User: My target is a STAS/SEC14 domain-containing protein: MLHFDIEPRRGYLYVTVTGELSIADAEKALLEMLGVAARERQPRILVDCSRLQGEWNPDDRYAVGTFLAAQVERMASQFPQTPRIAVYAIAPLMDPNRYFQTVATNRGAQVRSSDSLQELLSWLGV

My starting binder is a nanobody: QVQLQESGGGLVQAGGSLRLSCTTSGLTEKVSDFSWFRQAPGEEREFVGAIFKDGDFADYADSVKGRFTISRDNAKNTFYLQMNSLKTEDTAVYYCAAIIKRYFQVHGPIFYWGQGTQVTVSS

Co-folded model of the target and the binder:
Amino acid sequence: MLHFDIEPRRGYLYVTVTGELSIADAEKALLEMLGVAARERQPRILVDCSRLQGEWNPDDRYAVGTFLAAQVERMASQFPQTPRIAVYAIAPLMDPNRYFQTVATNRGAQVRSSDSLQELLSWLGV
Amino acid sequence: QVQLQESGGGLVQAGGSLRLSCTTSGLTEKVSDFSWFRQAPGEEREFVGAIFKDGDFADYADSVKGRFTISRDNAKNTFYLQMNSLKTEDTAVYYCAAIIKRYFQVHGPIFYWGQGTQVTVSS
Repeated sequence: MLHFDIEPRRGYLYVTVTGELSIADAEKALLEMLGVAARERQPRILVDCSRLQGEWNPDDRYAVGTFLAAQVERMASQFPQTPRIAVYAIAPLMDPNRYFQTVATNRGAQVRSSDSLQELLSWLGV
Repeated sequence: QVQLQESGGGLVQAGGSLRLSCTTSGLTEKVSDFSWFRQAPGEEREFVGAIFKDGDFADYADSVKGRFTISRDNAKNTFYLQMNSLKTEDTAVYYCAAIIKRYFQVHGPIFYWGQGTQVTVSS
């Protein structure tokens, strides 16, 4: 079961995700965090997956990437600009070839995954 | 039903080129994406590249960008991976994958995987 906590920071939302990876729970968490971000009109989101347990296979990465992109498109009018979603993950969850990011960005989402929190904060412009 | 079979693997010297083929059968359903993955011993299967939107867009992992190209021949139901400027770190079993959505499935698309073909790059 996934647990998440959403913490407003200066200029972005910090989302901490813990527990065990489940696609259904991940989709639910994405919907909730996008909903919070839309209500706050905050297009800059950092998702900290560094404590998340479980395996990400290509099927999981594809499913979450396509879902995220679809939700961003559906919710586009609720944001002042296209959201930027930074995903902080470390090995083994971090995919060095960035399949999740590739799937999502080729469908119009602005997503960056990395094991460098500093790179992600810089990419968010904060 | 969809079946995928890779071919064209083998031994090649560093700096050389190799072209992999992925022949599909049972492809009567709409394919969402077509992808190549690879797996070195003791490692997880990793993304190499994909073609999206009926071949309108292609994207690649940074480690192969500029060296590898995915293409397809719809008349032959075949997808290709052209690998140029090969490096020893490209040594792996290469898998093709077709991603299909079905109207009666619960969640997500379905991945169909090939059996894999070995590529060995010698120094």

How does it sit on the target?

Advisor: All structures and binding outcomes here are computed, not measured. Numbering runs sequentially along each chain, without an antibody scheme.

Target Y62, on a helix, hydrogen-bonds to the binder's S32 and D33 in CDR1 and lies against I99, P109 and F111 in CDR3. Binder D33 also forms a salt bridge with target R107. CDR2 meets target T102 and N106, while framework F37 and F47 together cover target P58, Y99 and T102.

User: Is the variant with S35→L and F52→L a poorer binder than the start?

Advisor: Yes, it is predicted to be far poorer. Binder S35 originally grazes target Y99, and F52 rests on target N106. The variant has no reliable placement, so neither mutation can be singled out. The start remains the working design.

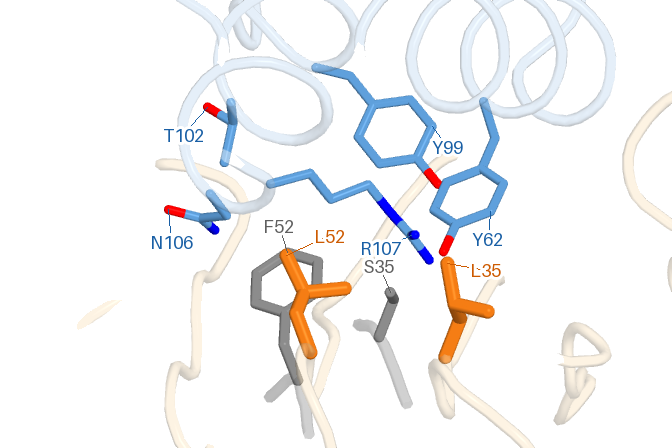
S35→L and F52→L, with old side chains gray, new ones orange, and target Y62, Y99, T102, N106 and R107 blue. Only one of the repeated predictions is pictured each time, with dashes for its possible hydrogen bonds; only those that persist from model to model count as bonds in the text.

User: How would P109→F change engagement with the target?

Advisor: It greatly strengthens predicted engagement and joins the working design. The CDR3 proline touches target Y62, whereas phenylalanine also reaches T66. The larger ring probably buries more of that helix.

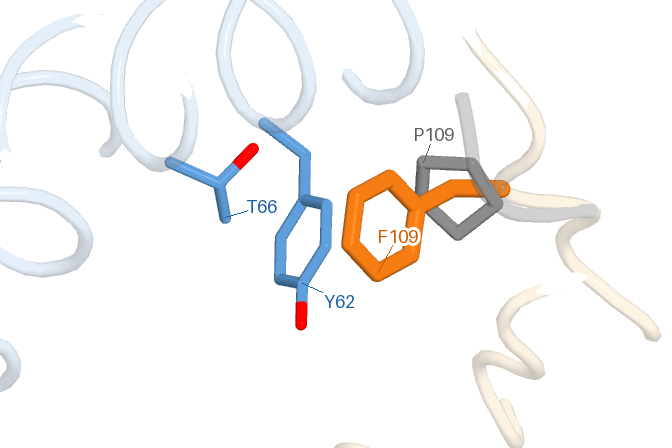
P109→F beside target Y62 and T66.

User: What is the expected outcome of I99→Y with H107→Y?

Advisor: Binding is likely much impaired, so neither is kept. Beforehand, binder I99 leans on target Y62 and H107 only brushes target E27. No dependable complex emerges to explain the loss.

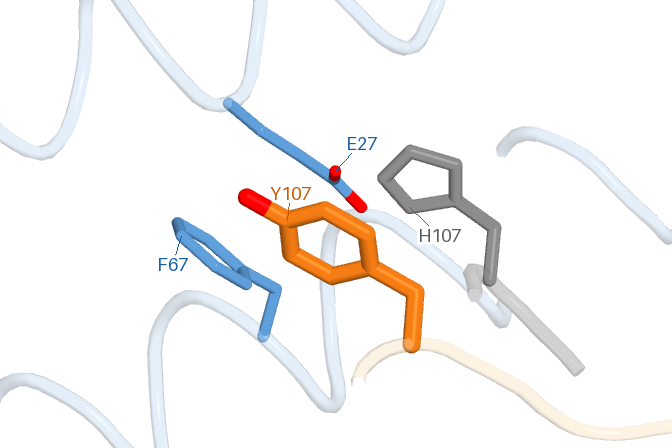
H107→Y with target E27 and F67.

User: With I99→Y alone, would the binder lose grip?

Advisor: Yes, its modelled grip loosens sharply, so the working design is unchanged. The tyrosine still meets target Y62 and adds a hydrogen bond to target Y99. However, binder F111 loses target P58 and Y99, and binder S32 loses its bond to Y62. The tyrosine may be crowding F111.

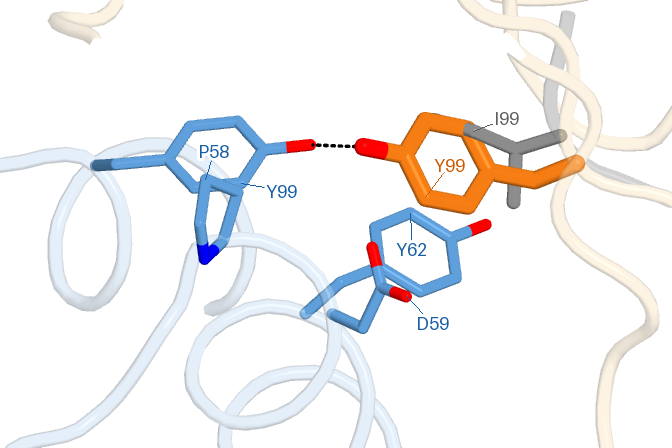
I99→Y among target P58, D59, Y62 and Y99.

User: Is it true that V106→G would leave binding unaffected?

Advisor: Yes, predicted binding is essentially unaffected. Neither residue at this CDR3 position makes a lasting target contact, which probably explains it. V106 stays.

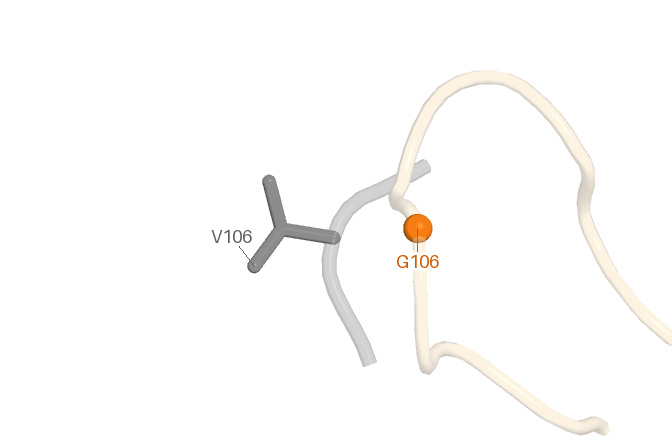
V106→G, with the old binder laid onto the new pose and no target residue close enough to draw.

User: Is S32→V worth synthesizing for tighter binding?

Advisor: No, it is expected to bind far worse. In the working design, S32 hydrogen-bonds to target Y62 and R107. Valine is branched and lacks the hydroxyl, and either difference could explain why the variant finds no convincing pose.

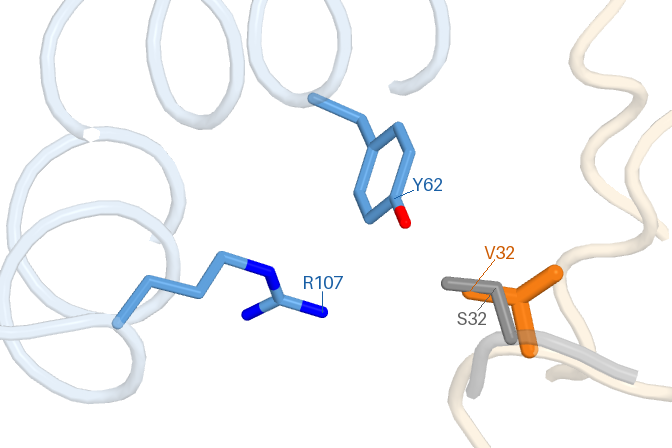
S32→V beside target Y62 and R107.

User: Does I99→Y with F111→S make a poorer binder?

Advisor: No, it makes a better one in the prediction, and both mutations are carried forward. Binder Y99 keeps the contact with target Y62. Position 111 gives up packing against target P58, D59, Y62 and Y99, but both new residues hydrogen-bond to target D59. Binder S35 gains a bond to target Y99, while S32 loses its bond to target Y62 and F109 leaves target T66.

Since I99→Y does badly alongside F111, the small serine plausibly makes room for the tyrosine.

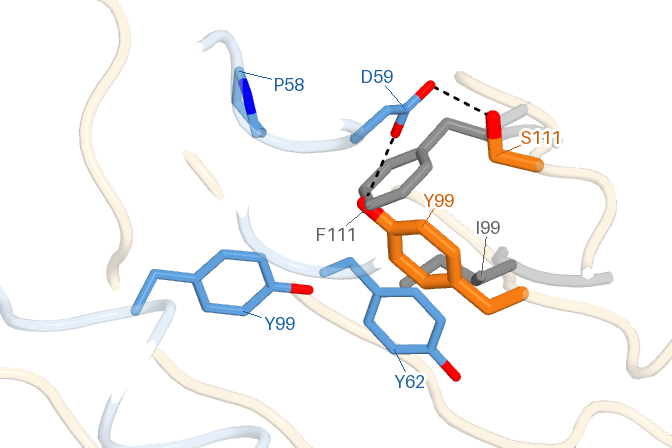
I99→Y and F111→S with target P58, D59, Y62 and Y99.

User: What would Y99→R in the binder do to engagement?

Advisor: It severely weakens computed engagement, so tyrosine stays. Arginine might seem a natural partner for target D59, yet no trustworthy pose results. It probably cannot replace a ring that lies against target Y62 while presenting a hydroxyl to that aspartate.

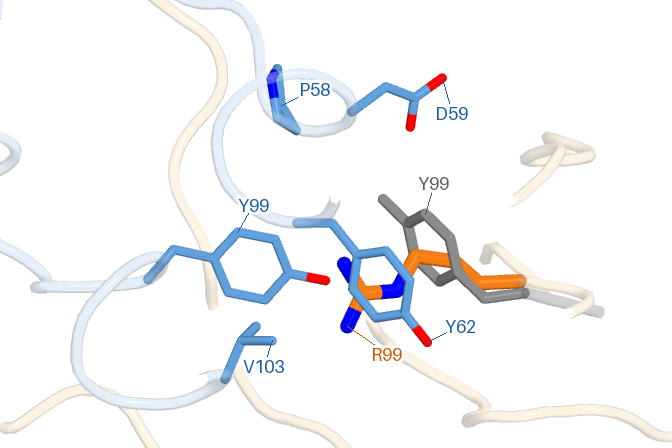
Y99→R laid onto the earlier design's pose, with target P58, D59, Y62, Y99 and V103.

User: What should I expect from F52→L alone?

Advisor: Binding is likely impaired, and F52 is retained. Its ring spans target T102, V103 and N106, whereas leucine reaches only N106. Binder D59 also loses its hydrogen bond to target N106. This helix face seems to suit a broad, flat side chain.

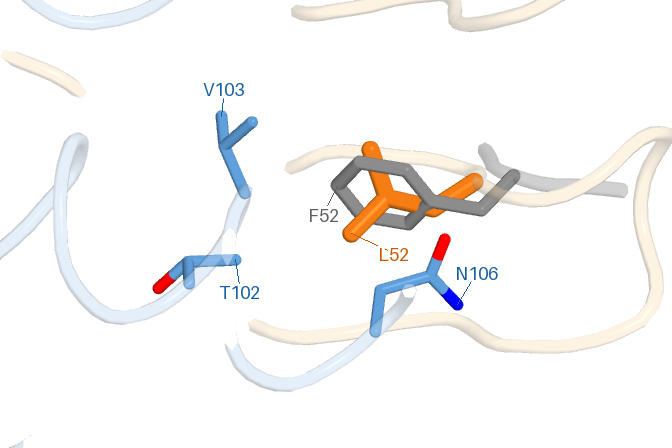
F52→L against target T102, V103 and N106.

User: Would F52→H with Y99→W loosen the binder's grip?

Advisor: Yes, the predicted grip loosens greatly, and both are dropped. Histidine puts a more polar ring where F52 covers target V103, and tryptophan is bulkier than the tyrosine that bonds to target D59. Without a reliable pose, either could be responsible.

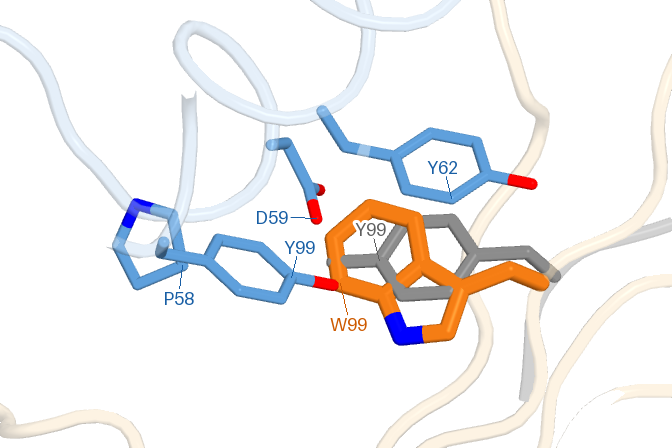
Y99→W laid onto the earlier design's pose, with target P58, D59, Y62 and Y99.

User: Would D33→Y with F52→E leave binding as it is?

Advisor: No, computed binding drops steeply, so neither is adopted. D33→Y removes the charge that pairs with target R107, and F52→E swaps the ring covering target T102 and V103 for an acid. Both look costly, but the variant cannot be placed with confidence and their effects are inseparable.

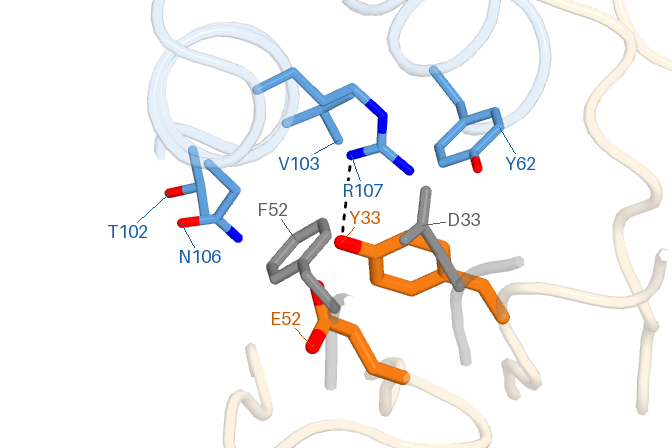
D33→Y and F52→E with target Y62, T102, V103, N106 and R107.

User: Is the variant with S32→K and S35→R worth making?

Advisor: No, it is predicted to bind much worse, so both serines stay. Binder S32 bonds to target R107, and S35 to target Y99. The variant docks differently, with K32 making no steady contact and R35 bonding to the backbone of target P8. One or both long, positive side chains may not fit the original site.

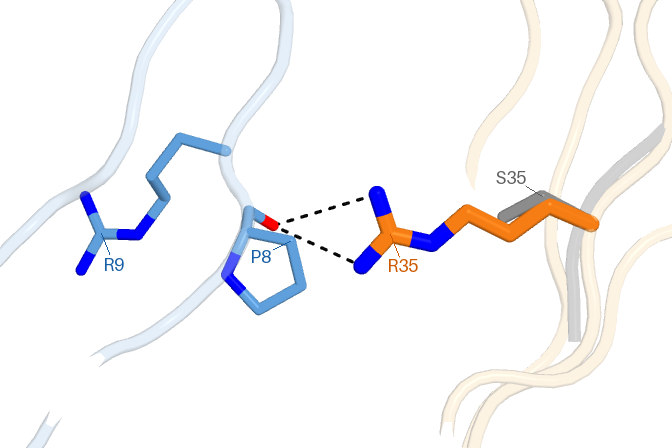
S35→R near target P8 and R9, with the old binder laid onto the new pose.

User: Is the variant with F57→S and K101→L a poorer binder?

Advisor: No, it is a better binder as modelled, and becomes the working design. In CDR2, F57 only skims target N106, whereas serine hydrogen-bonds to it. In CDR3, K101 has no stable contact, whereas leucine nestles against target Y62, T66 and R107. The polar bond, the hydrophobic packing or both could account for the gain.

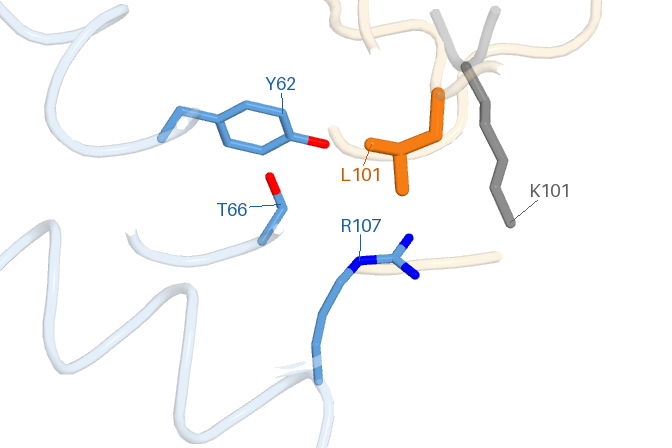
K101→L with target Y62, T66 and R107.

User: How would Y99→D in the binder affect engagement?

Advisor: Expected engagement is far weaker, and the mutation is set aside. No credible pose emerges. Aspartate removes the ring against target Y62 and would bring a negative charge near target D59, so lost packing and repulsion are plausible causes.

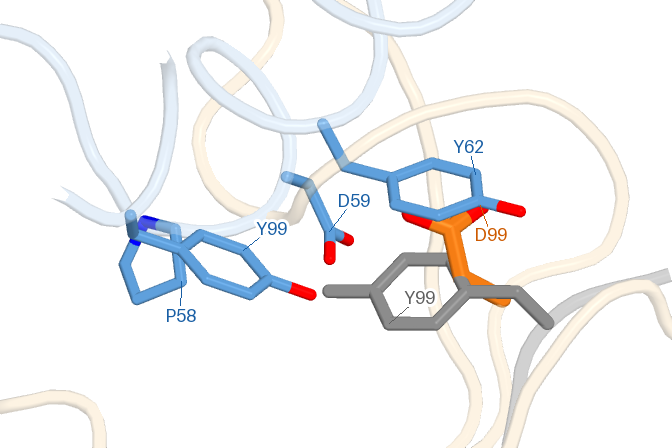
Y99→D laid onto the earlier design's pose, with target P58, D59, Y62 and Y99.

User: What is the expected result of S57→H?

Advisor: Binding is likely much impaired, so S57 stays. Its hydrogen bond to target N106 disappears, histidine finds no steady partner, and the binder shifts, with S35 and F37 losing target Y99. The short hydroxyl side chain may help hold the alignment.

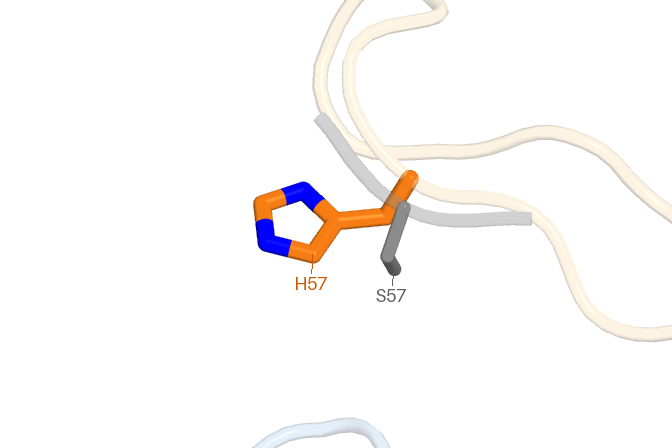
S57→H, with the old binder laid onto the new pose and no target residue close enough to draw.

User: Which design comes out best overall?

Advisor: The one carrying F57→S, I99→Y, K101→L, P109→F and F111→S, which is predicted to bind far better than the start, with a confidently modelled interface: QVQLQESGGGLVQAGGSLRLSCTTSGLTEKVSDFSWFRQAPGEEREFVGAIFKDGDSADYADSVKGRFTISRDNAKNTFYLQMNSLKTEDTAVYYCAAYILRYFQVHGFISYWGQGTQVTVSS

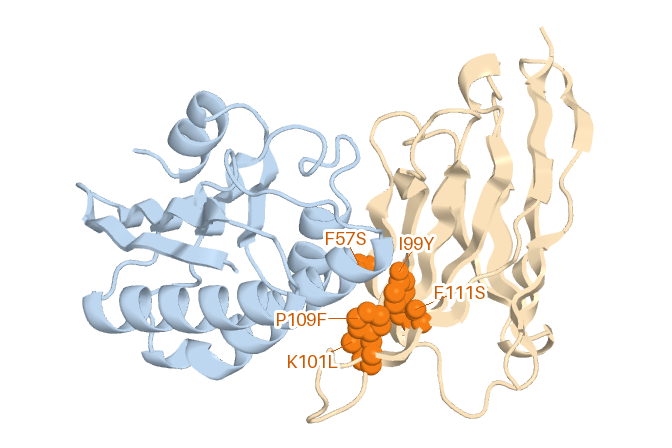
The final complex, with the target pale blue, the binder pale orange and side chains that differ from the start as orange spheres.

User: What does this target want from a binder?

Advisor: The predictions favor aromatic and hydrophobic packing around target Y62, from binder Y99, L101 and F109. They favor hydroxyls at binder 99 and 111 facing target D59, with the tyrosine tolerated only once F111 becomes serine. Along target T102, V103 and N106, they prefer phenylalanine at binder 52 and a small hydrogen-bonding residue at 57. The best design also keeps acidic D33 against target R107, small serines at 32 and 35, and framework F37 and F47 around target Y99.

They disfavor charged residues at binder 99, tyrosine there alongside F111, valine at 32, leucine at 52 and histidine at 57. Larger residues at 33 and 35 also look risky, though that evidence comes only from paired mutations.